# Fitting an antibody to a Nocardia carrier domain

How do we grip a surface where oily side chains sit among charged ones? Leucine and methionine benefit from being covered, while glutamate, arginine and lysine give up their water reluctantly unless offered a partner. That is the problem posed by our target, a carrier domain-containing protein from Nocardia.

Here is the target: MRDFELDDLSRLYRACEGADVDLTDKTLDEPFAELGLDSLATIELAERIQREWHVRIPMLLPNETVEILRTPRLALQYVNKLLAAAHEQQ

And our starting antibody Fv: VH: QVQLQESGPGLVKPSQTLSLTCSFSGFAGYLIDAPVGWIRQPSGKGLEWLAHIDDEDETSYNPSLKSRLTISKDTSKNQVSLKITSVTAADTAVYFCARPLLGDPIFISWGQGTLVTVSS VL: DIQMTQSTSSLSASVGDRVTITCRASQSIKEELNWYQQKPGKAVKLLIYWADVRPSGVPSRFSGSGSGTDYTLTISSLQQEDFATYFCQQSKELSVTFGQGTKLEIK

Structure prediction before any mutation:
């Protein structure tokens, strides 16, 4: 599985309730809350990433899921960490 | 708002097994599936990671202590337990349970700690 | 094991000062470096994770920086409640390790 990149994240983000911009290098550190996603929509983003990229994102404690996915940069870092861990186990 | 609280015996004699529990409050439903780690701090010293149990019940242990440690979950009590066998005075410490952030060993939430003294 | 070293065991500063606390890893930890605050008799608090990420709810006067083996925690304007011991911790390896701590005393 190739690396998870900003264009991949932007497409999944755009499918979420409240999303209304394209993600760019200028928005990497903007919280998703300021990019239109409330906590429920951020969990929706996590579910979309998990389904399409076949990673496991724990969602039992949603405030922690929202924290680690709080910005586009964090989402890219976390998902790529999960992809790297899954590859090493194969 | 999930809160953690450690419970332990306070005083344990050498060679006995030390048993600690971590209880959770402030979350309805599925708290026992959350990952938990144990860290200790001897008086006036640094922090030492002991063990972790993740949301899939996979366990990890500090290699230097692994033969003496057992971490487990009790779903009926919504608790995580740590046992340390064959204790000595070197096991005297404040013991903390803490939640790793989504399974990464970044401890986002800690209990207040419980002091355990090993003394004859 | 990756050893974490905080070369300063204690320092004193006044309210309003800018304070830096340093941490060095025995090998590159690729920004998987976390900072914690411990006050006597209180639960430890996460201040910074992944070298420079401040969790929601941590005051903005706390910031982190660094790369490779060298990391810093900065308190931009020291407050009375910042009297505490500060620990760094690597999360690069499964067997995590902590620095020895830096005790910050308010003059």
């Amino acid at each position: 599985m190739r690396d998870f990149e900003l264009d991949d994240l932007s497409r999944l983000y755009r499918a979420c309730e409240g999303a209304d911009v394209d993600l760019t290098d200028k928005t990497l550190d903007e919280p998703f809350a300021e990019l239109g996603l409330d906590s429920l929509a951020t969990i929706e983003l996590a579910e979309r990433i998990q389904r399409e990229w076949h990673v496991r994102i724990p969602m039992l404690l949603p405030n922690e899921t929202v924290e680690i996915l709080r910005t586009p940069r964090l989402a890219l870092q976390y998902v790529n960490k999960l992809l790297a861990a899954a590859h090493e186990q194969q | 708002q999930v809160q953690l609280q450690e419970s332990g015996p306070g005083l344990v004699k050498p060679s006995q097994t030390l048993s600690l529990t971590c209880s959770f409050s402030g979350f309805a439903g599925y708290l026992i599936d959350a990952p938990v780690g144990w860290i200790r701090q001897p008086s006036g010293k640094g922090l030492e990671w002991l063990a972790h149990i993740d949301d899939e019940d996979e366990t990890s242990y500090n290699p230097s202590l692994k033969s003496r440690l057992t971490i487990s979950k009790d779903t009926s009590k919504n608790q995580v337990s740590l046992k340390i066998t064959s204790v000595t005075a070197a096991d005297t410490a404040v013991y903390f349970c803490a939640r790793p952030l989504l399974g990464d060993p970044i401890f986002i939430s800690w209990g207040q700690g419980t002091l355990v003294t090993v003394s004859s | 094991d990756i050893q974490m070293t905080q070369s300063t065991s204690s320092l004193s500063a006044s309210v309003g000062d800018r304070v830096t606390i340093t941490c060095r890893a025995s090998q590159s930890i690729k920004e998987e470096l976390n900072w914690y605050q411990q006050k006597p008799g209180k639960a430890v608090k996460l201040l910074i994770y992944w070298a420079d990420v401040r969790p929601s709810g941590v005051p903005s006067r706390f910031s982190g920086s660094g790369s490779g083996t060298d990391y810093t925690l900065t308190i931009s304007s020291l407050q009375q409640e910042d009297f505490a011991t500060y620990f760094c911790q690597q999360s690069k390896e499964l067997s995590v390790t902590f620095g020895q701590g830096t005790k910050l005393e308010i003059k």

Every structure and binding outcome I describe is computed, not measured. Antibody residues carry HC or LC, for heavy or light chain, and are numbered sequentially along each; unlabelled residues are the target's. Each variant is built on, and compared with, the best so far, our working design.

## HC CDR3 and its neighbours

We begin with LC p.Glu32Asp, where the glutamate forms a salt bridge with Lys81. Carrying this replacement, the modelled complex appears about as stable as the working design, which stays. The aspartate still reaches Lys81, perhaps explaining the tie, although HC Asp104 lets go of that lysine.

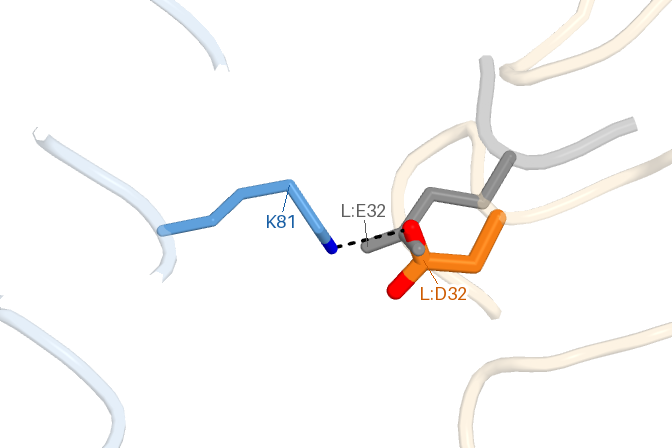
LC p.Glu32Asp beside Lys81, with the old side chain gray, the new one orange and the target blue. Each close-up shows one of several predicted models, with close polar atoms joined by dashes; a bond that most other predictions lack is treated as absent in the text.

HC p.Asp104Pro replaces that other salt-bridge partner of Lys81. The predicted effect on binding is positive, and we keep it. The proline makes no lasting target contact, and HC Leu101 and HC Leu102 lose some packing, so contacts don't explain the gain. Proline may stiffen the loop in a useful shape.

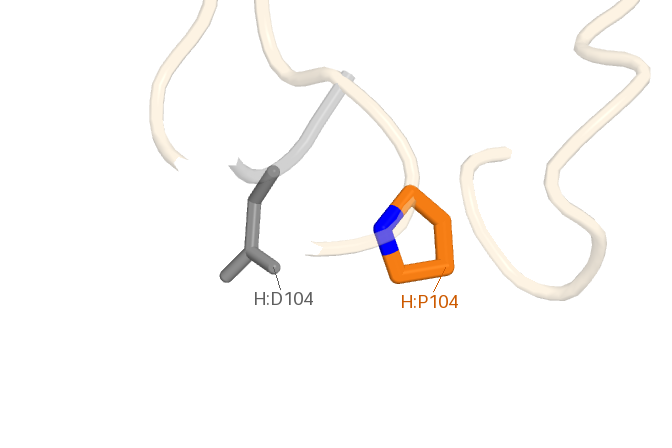
HC p.Asp104Pro, with the old binder laid onto the new pose.

Next is HC p.Leu101Tyr, at a leucine grazing Glu64 and Ile68. Predicted affinity is roughly at parity, so leucine stays. The ring packs against both residues, and contacts appear at Pro58, Met59 and Leu61. There seems to be room for bulk, but little reward.

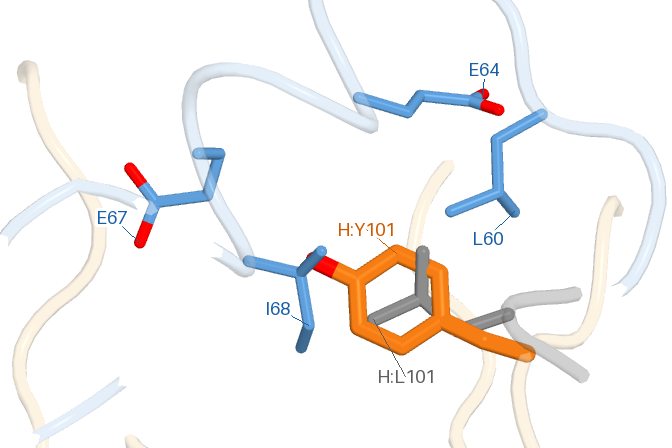
HC p.Leu101Tyr with Leu60, Glu64, Glu67 and Ile68.

Consider HC p.Tyr30His/HC p.Leu101Pro/LC p.Tyr49Glu. HC Tyr30 brushes Leu60, HC Leu101 grazes Glu64 and Ile68, and LC Tyr49 hydrogen-bonds to Glu67 while lying against it and Ile68. If these go ahead, the working design is expected to remain the far better binder. No reliable pose emerges. A carboxylate facing Glu67 could repel it, and proline could distort the loop.

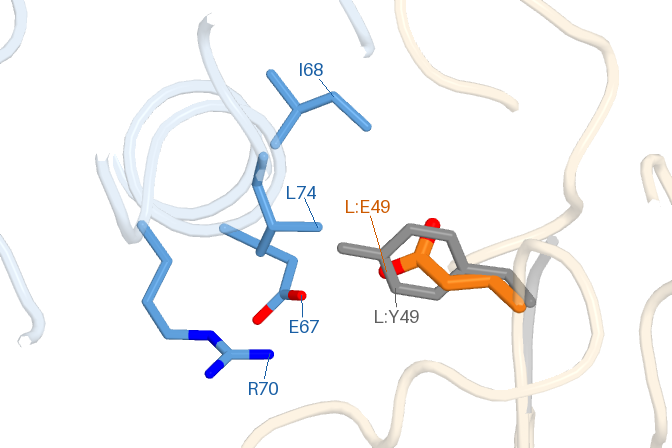
LC p.Tyr49Glu, overlaid on the earlier pose, near Glu67 and Ile68.

Now take HC p.Ala34Val/HC p.Ile108Tyr/LC p.Pro55Leu. The alanine touches Leu61, the isoleucine touches Glu64 and Glu67, and the proline skims Glu67 and Arg70. In this variant the predicted interaction is strengthened, and all three carry forward. HC Val34 just reaches Met59 and Leu61, HC Tyr108 rests on Glu64 and hydrogen-bonds to Asn63, and LC Leu55 meets Glu67. HC Asp55 also gains a hydrogen bond to the Met59 backbone. No single replacement can claim the credit.

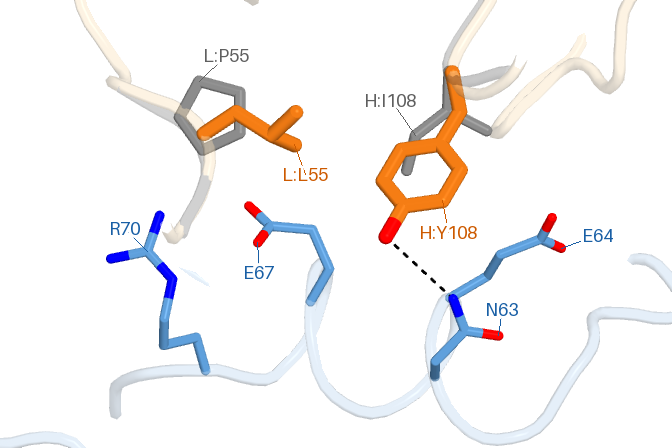
HC p.Ile108Tyr/LC p.Pro55Leu with Asn63, Glu64, Glu67 and Arg70.

## The Arg56 loop and the Glu67 helix

HC p.Asp55Asn/LC p.Leu55Met alters both regions. The aspartate pairs with Arg56, packs against Pro58 and Met59 and makes that backbone bond; the leucine touches Glu67. With this pair, the modelled complex appears less stable. The asparagine retains only Met59 packing, and although the methionine still touches Glu67, LC Tyr49 releases it. Losing the charge opposite Arg56 may contribute.

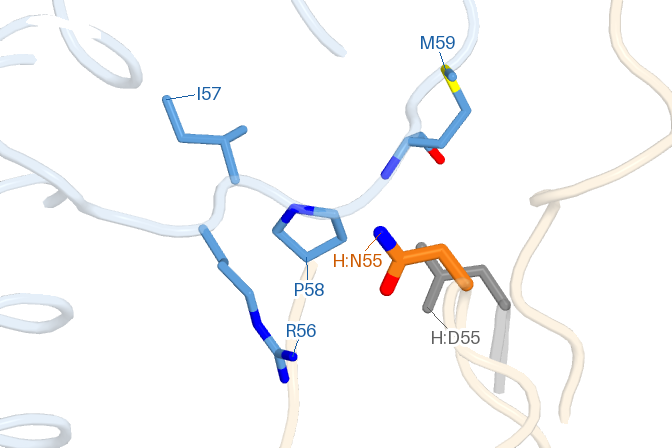
HC p.Asp55Asn with Arg56, Pro58 and Met59.

HC p.Pro100Met/HC p.Leu101Val/LC p.Tyr49Val replaces a proline skimming Leu60, the leucine against Glu64 and Ile68, and the tyrosine bonded to Glu67. The computed effect on binding is strongly negative. The antibody cannot be placed with confidence, so we can only suspect the missing tyrosine or a reshaped HC CDR3.

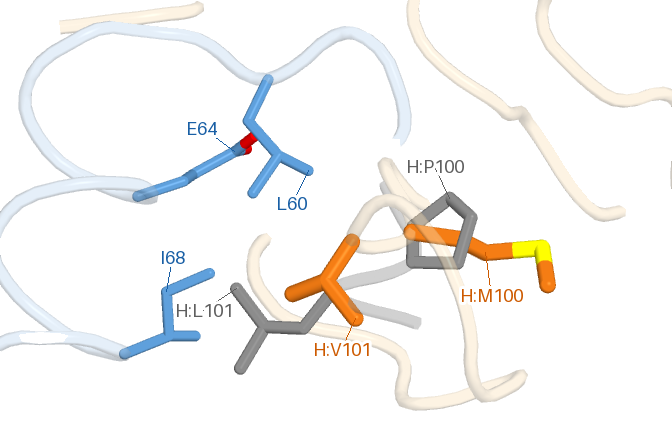
HC p.Pro100Met/HC p.Leu101Val, overlaid on the earlier pose, near Leu60, Glu64 and Ile68.

HC p.Asp55Glu/LC p.Leu94Pro lengthens the Arg56 partner and replaces a leucine with no lasting target contact. Predicted affinity falls. Glutamate keeps the salt bridge but loses Pro58 and Met59, while the proline stays out of contact. Charge alone may not suffice, or the proline may act indirectly.

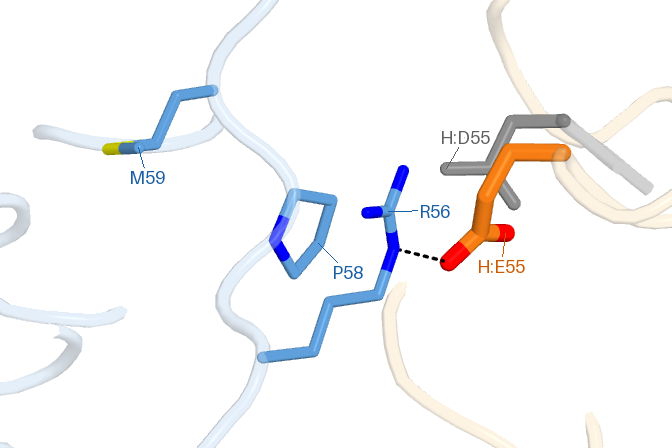
HC p.Asp55Glu with Arg56, Pro58 and Met59.

In HC p.Phe27Trp/LC p.Leu55Phe, we enlarge residues resting on Leu61 and Glu67, respectively. If these go ahead, the working design is expected to remain the better binder. The tryptophan meets Pro62 instead, LC Phe55 still touches Glu67, and HC Tyr108 loses its Asn63 bond. The added bulk may shift the fit.

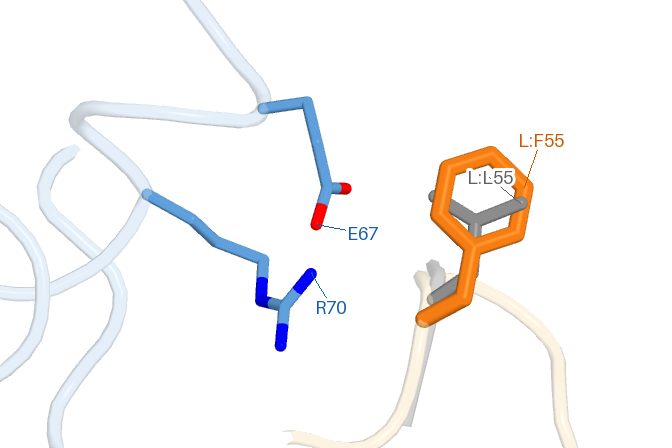
LC p.Leu55Phe with Glu67 and Arg70.

HC p.Asp55Ile/LC p.Ser56Trp replaces the aspartate paired with Arg56 and a serine that touches Arg70 and shares a backbone hydrogen bond with Glu67. Here the predicted interaction is greatly weakened, and no trustworthy pose results. Isoleucine cannot form a salt bridge and tryptophan may crowd the helix; either could matter.

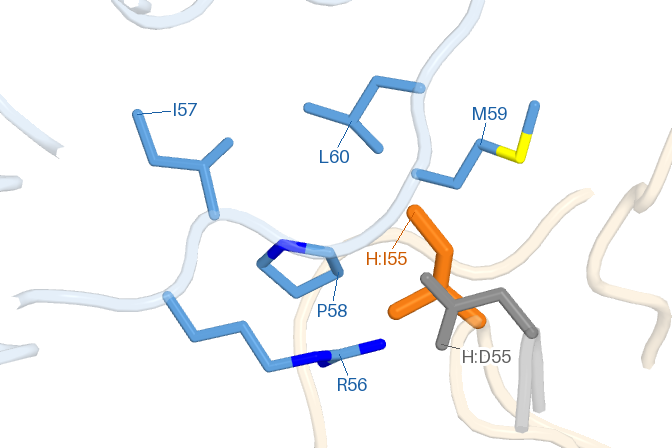
HC p.Asp55Ile, overlaid on the earlier pose, near Arg56, Pro58 and Met59.

What about LC p.Leu55Asp, at the leucine lying against Glu67? Carrying it, the modelled complex appears far less stable. The antibody adopts a different pose, with the new aspartate near the like-charged Asp38. Repulsion from Glu67 plausibly disfavours the original arrangement.

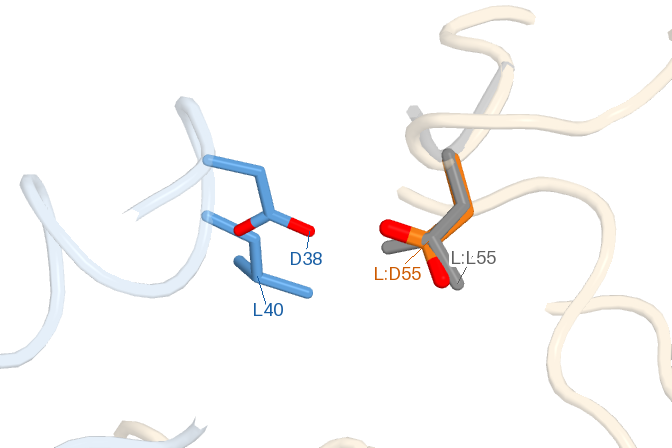
LC p.Leu55Asp near Asp38 and Leu40, with the old binder laid onto the new pose.

HC p.Asp55Glu/LC p.Val53Ala revisits the Arg56 partner and changes a valine resting on Leu74. The predicted effect on binding is negative. This time glutamate retains the aspartate's contacts, though neighbouring HC Glu56 loses its packing against Arg56, and alanine scarcely reaches Leu74. Either change could be costly, even with LC Tyr49 now touching Leu74.

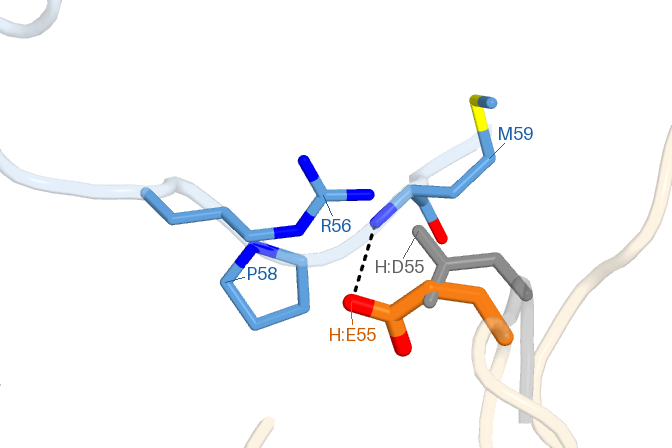
HC p.Asp55Glu facing Arg56, Pro58 and Met59.

## From Met59 to Ile68

HC p.Val34Ser/HC p.Asp55Leu/HC p.Leu101Phe changes the valine skimming Met59 and Leu61, the Arg56 partner, and the leucine on Glu64 and Ile68. Predicted affinity drops sharply. Phenylalanine covers Glu64, Glu67 and Ile68, but neither the serine nor the new leucine holds the target. Releasing the loop from Arg56 to Leu61 is the likely cost.

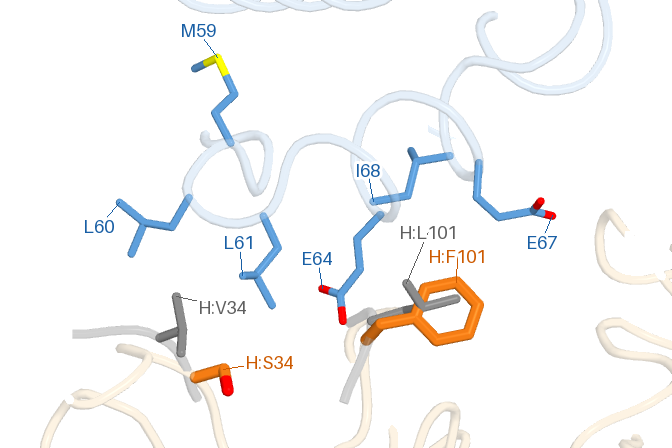
HC p.Val34Ser/HC p.Leu101Phe with Met59, Leu61, Glu64, Glu67 and Ile68.

Now take LC p.Tyr49Val alone, at the framework tyrosine that lies against Glu67 and hydrogen-bonds to it. If this goes ahead, the working design is expected to bind far better. No dependable pose is found. Valine offers neither the ring's reach nor its hydroxyl, which may also explain the earlier triple containing it.

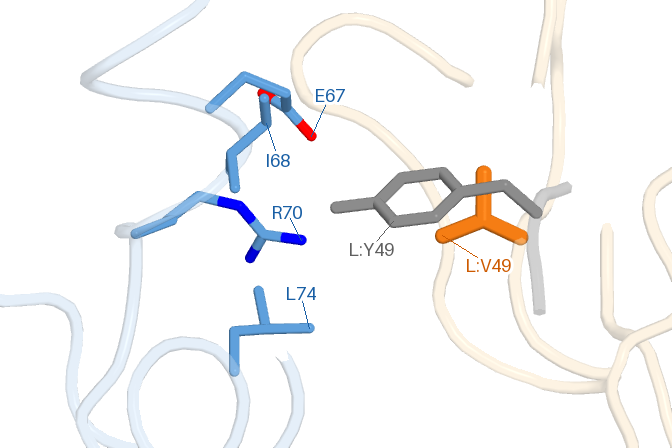
LC p.Tyr49Val with Glu67, Ile68, Arg70 and Leu74.

In HC p.Arg99Met/HC p.Leu101His, the outgoing arginine touches Leu61 and pairs with Glu64, and the leucine touches Glu64 and Ile68. The modelled interaction is much weakened. Both newcomers preserve that packing, but the salt bridge disappears, along with hydrogen bonds elsewhere to Met59 and Asn63. Covering Glu64 without a countercharge may be expensive, though histidine could share the blame.

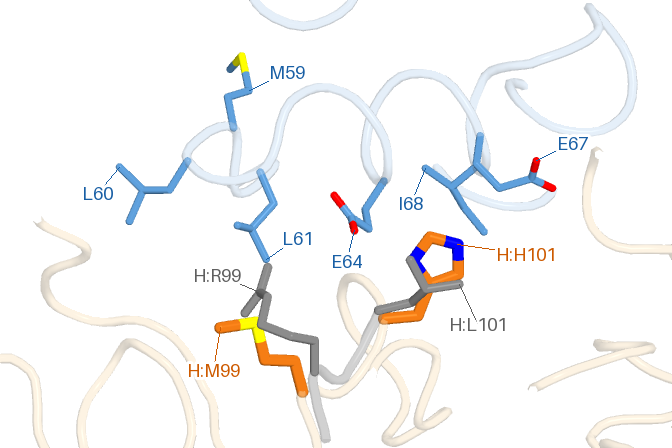
HC p.Arg99Met/HC p.Leu101His with Leu61, Glu64 and Ile68.

HC p.Val34Phe/LC p.Leu55Pro replaces the valine grazing Met59 and Leu61 and the leucine against Glu67. Carrying both, the modelled complex appears more stable, and we keep them. The ring spans Met59, Leu60 and Leu61, while the restored proline only skims Glu67 and Arg70. HC CDR3 gains contacts at Tyr78 and Lys81 but gives up others at Leu61 and Asn63. Burying the oily loop is a plausible reason, although neither replacement is tested alone.

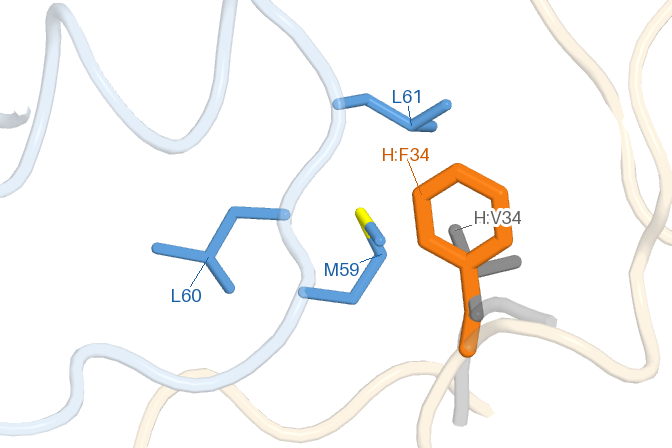
HC p.Val34Phe with Met59, Leu60 and Leu61.

## The whole interface

That variant is our overall best, predicted to bind far better than the start. Its net changes are HC p.Ala34Phe/HC p.Asp104Pro/HC p.Ile108Tyr.

Here is its sequence: VH: QVQLQESGPGLVKPSQTLSLTCSFSGFAGYLIDFPVGWIRQPSGKGLEWLAHIDDEDETSYNPSLKSRLTISKDTSKNQVSLKITSVTAADTAVYFCARPLLGPPIFYSWGQGTLVTVSS VL: DIQMTQSTSSLSASVGDRVTITCRASQSIKEELNWYQQKPGKAVKLLIYWADVRPSGVPSRFSGSGSGTDYTLTISSLQQEDFATYFCQQSKELSVTFGQGTKLEIK

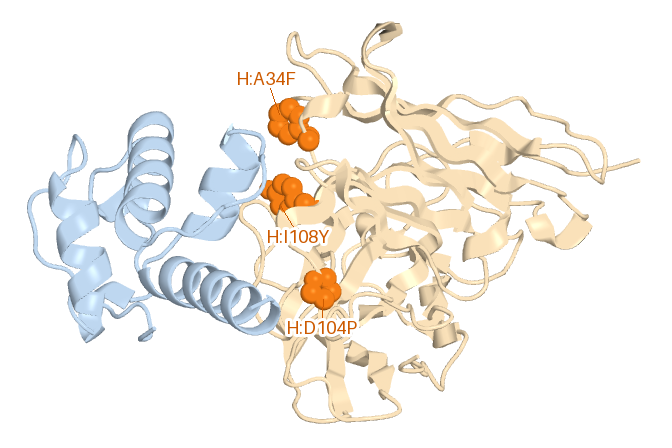
The final complex, target pale blue and antibody pale orange, with side chains differing from the start as orange spheres.

So what does this target want? The predictions favor hydrophobic cover over Met59 to Leu61, notably from HC Phe27 and HC Phe34. Along the helices, they favor aromatic and aliphatic packing from HC Leu101, HC Leu102, HC Tyr108, LC Trp50 and LC Val53. At HC position 104, they prefer proline even to a salt-bridging aspartate.

Around that packing, they favor a partner for each charge: the short acid HC Asp55 for Arg56, HC Arg99 for Glu64, either acid at LC position 32 for Lys81, and the hydrogen-bonding LC Tyr49 for Glu67.

The clearest things to avoid are trimming that tyrosine and placing an acid at LC position 55, facing Glu67. Removing the charge of HC Asp55 or HC Arg99 also looks unfavourable, though we see that only in combined replacements.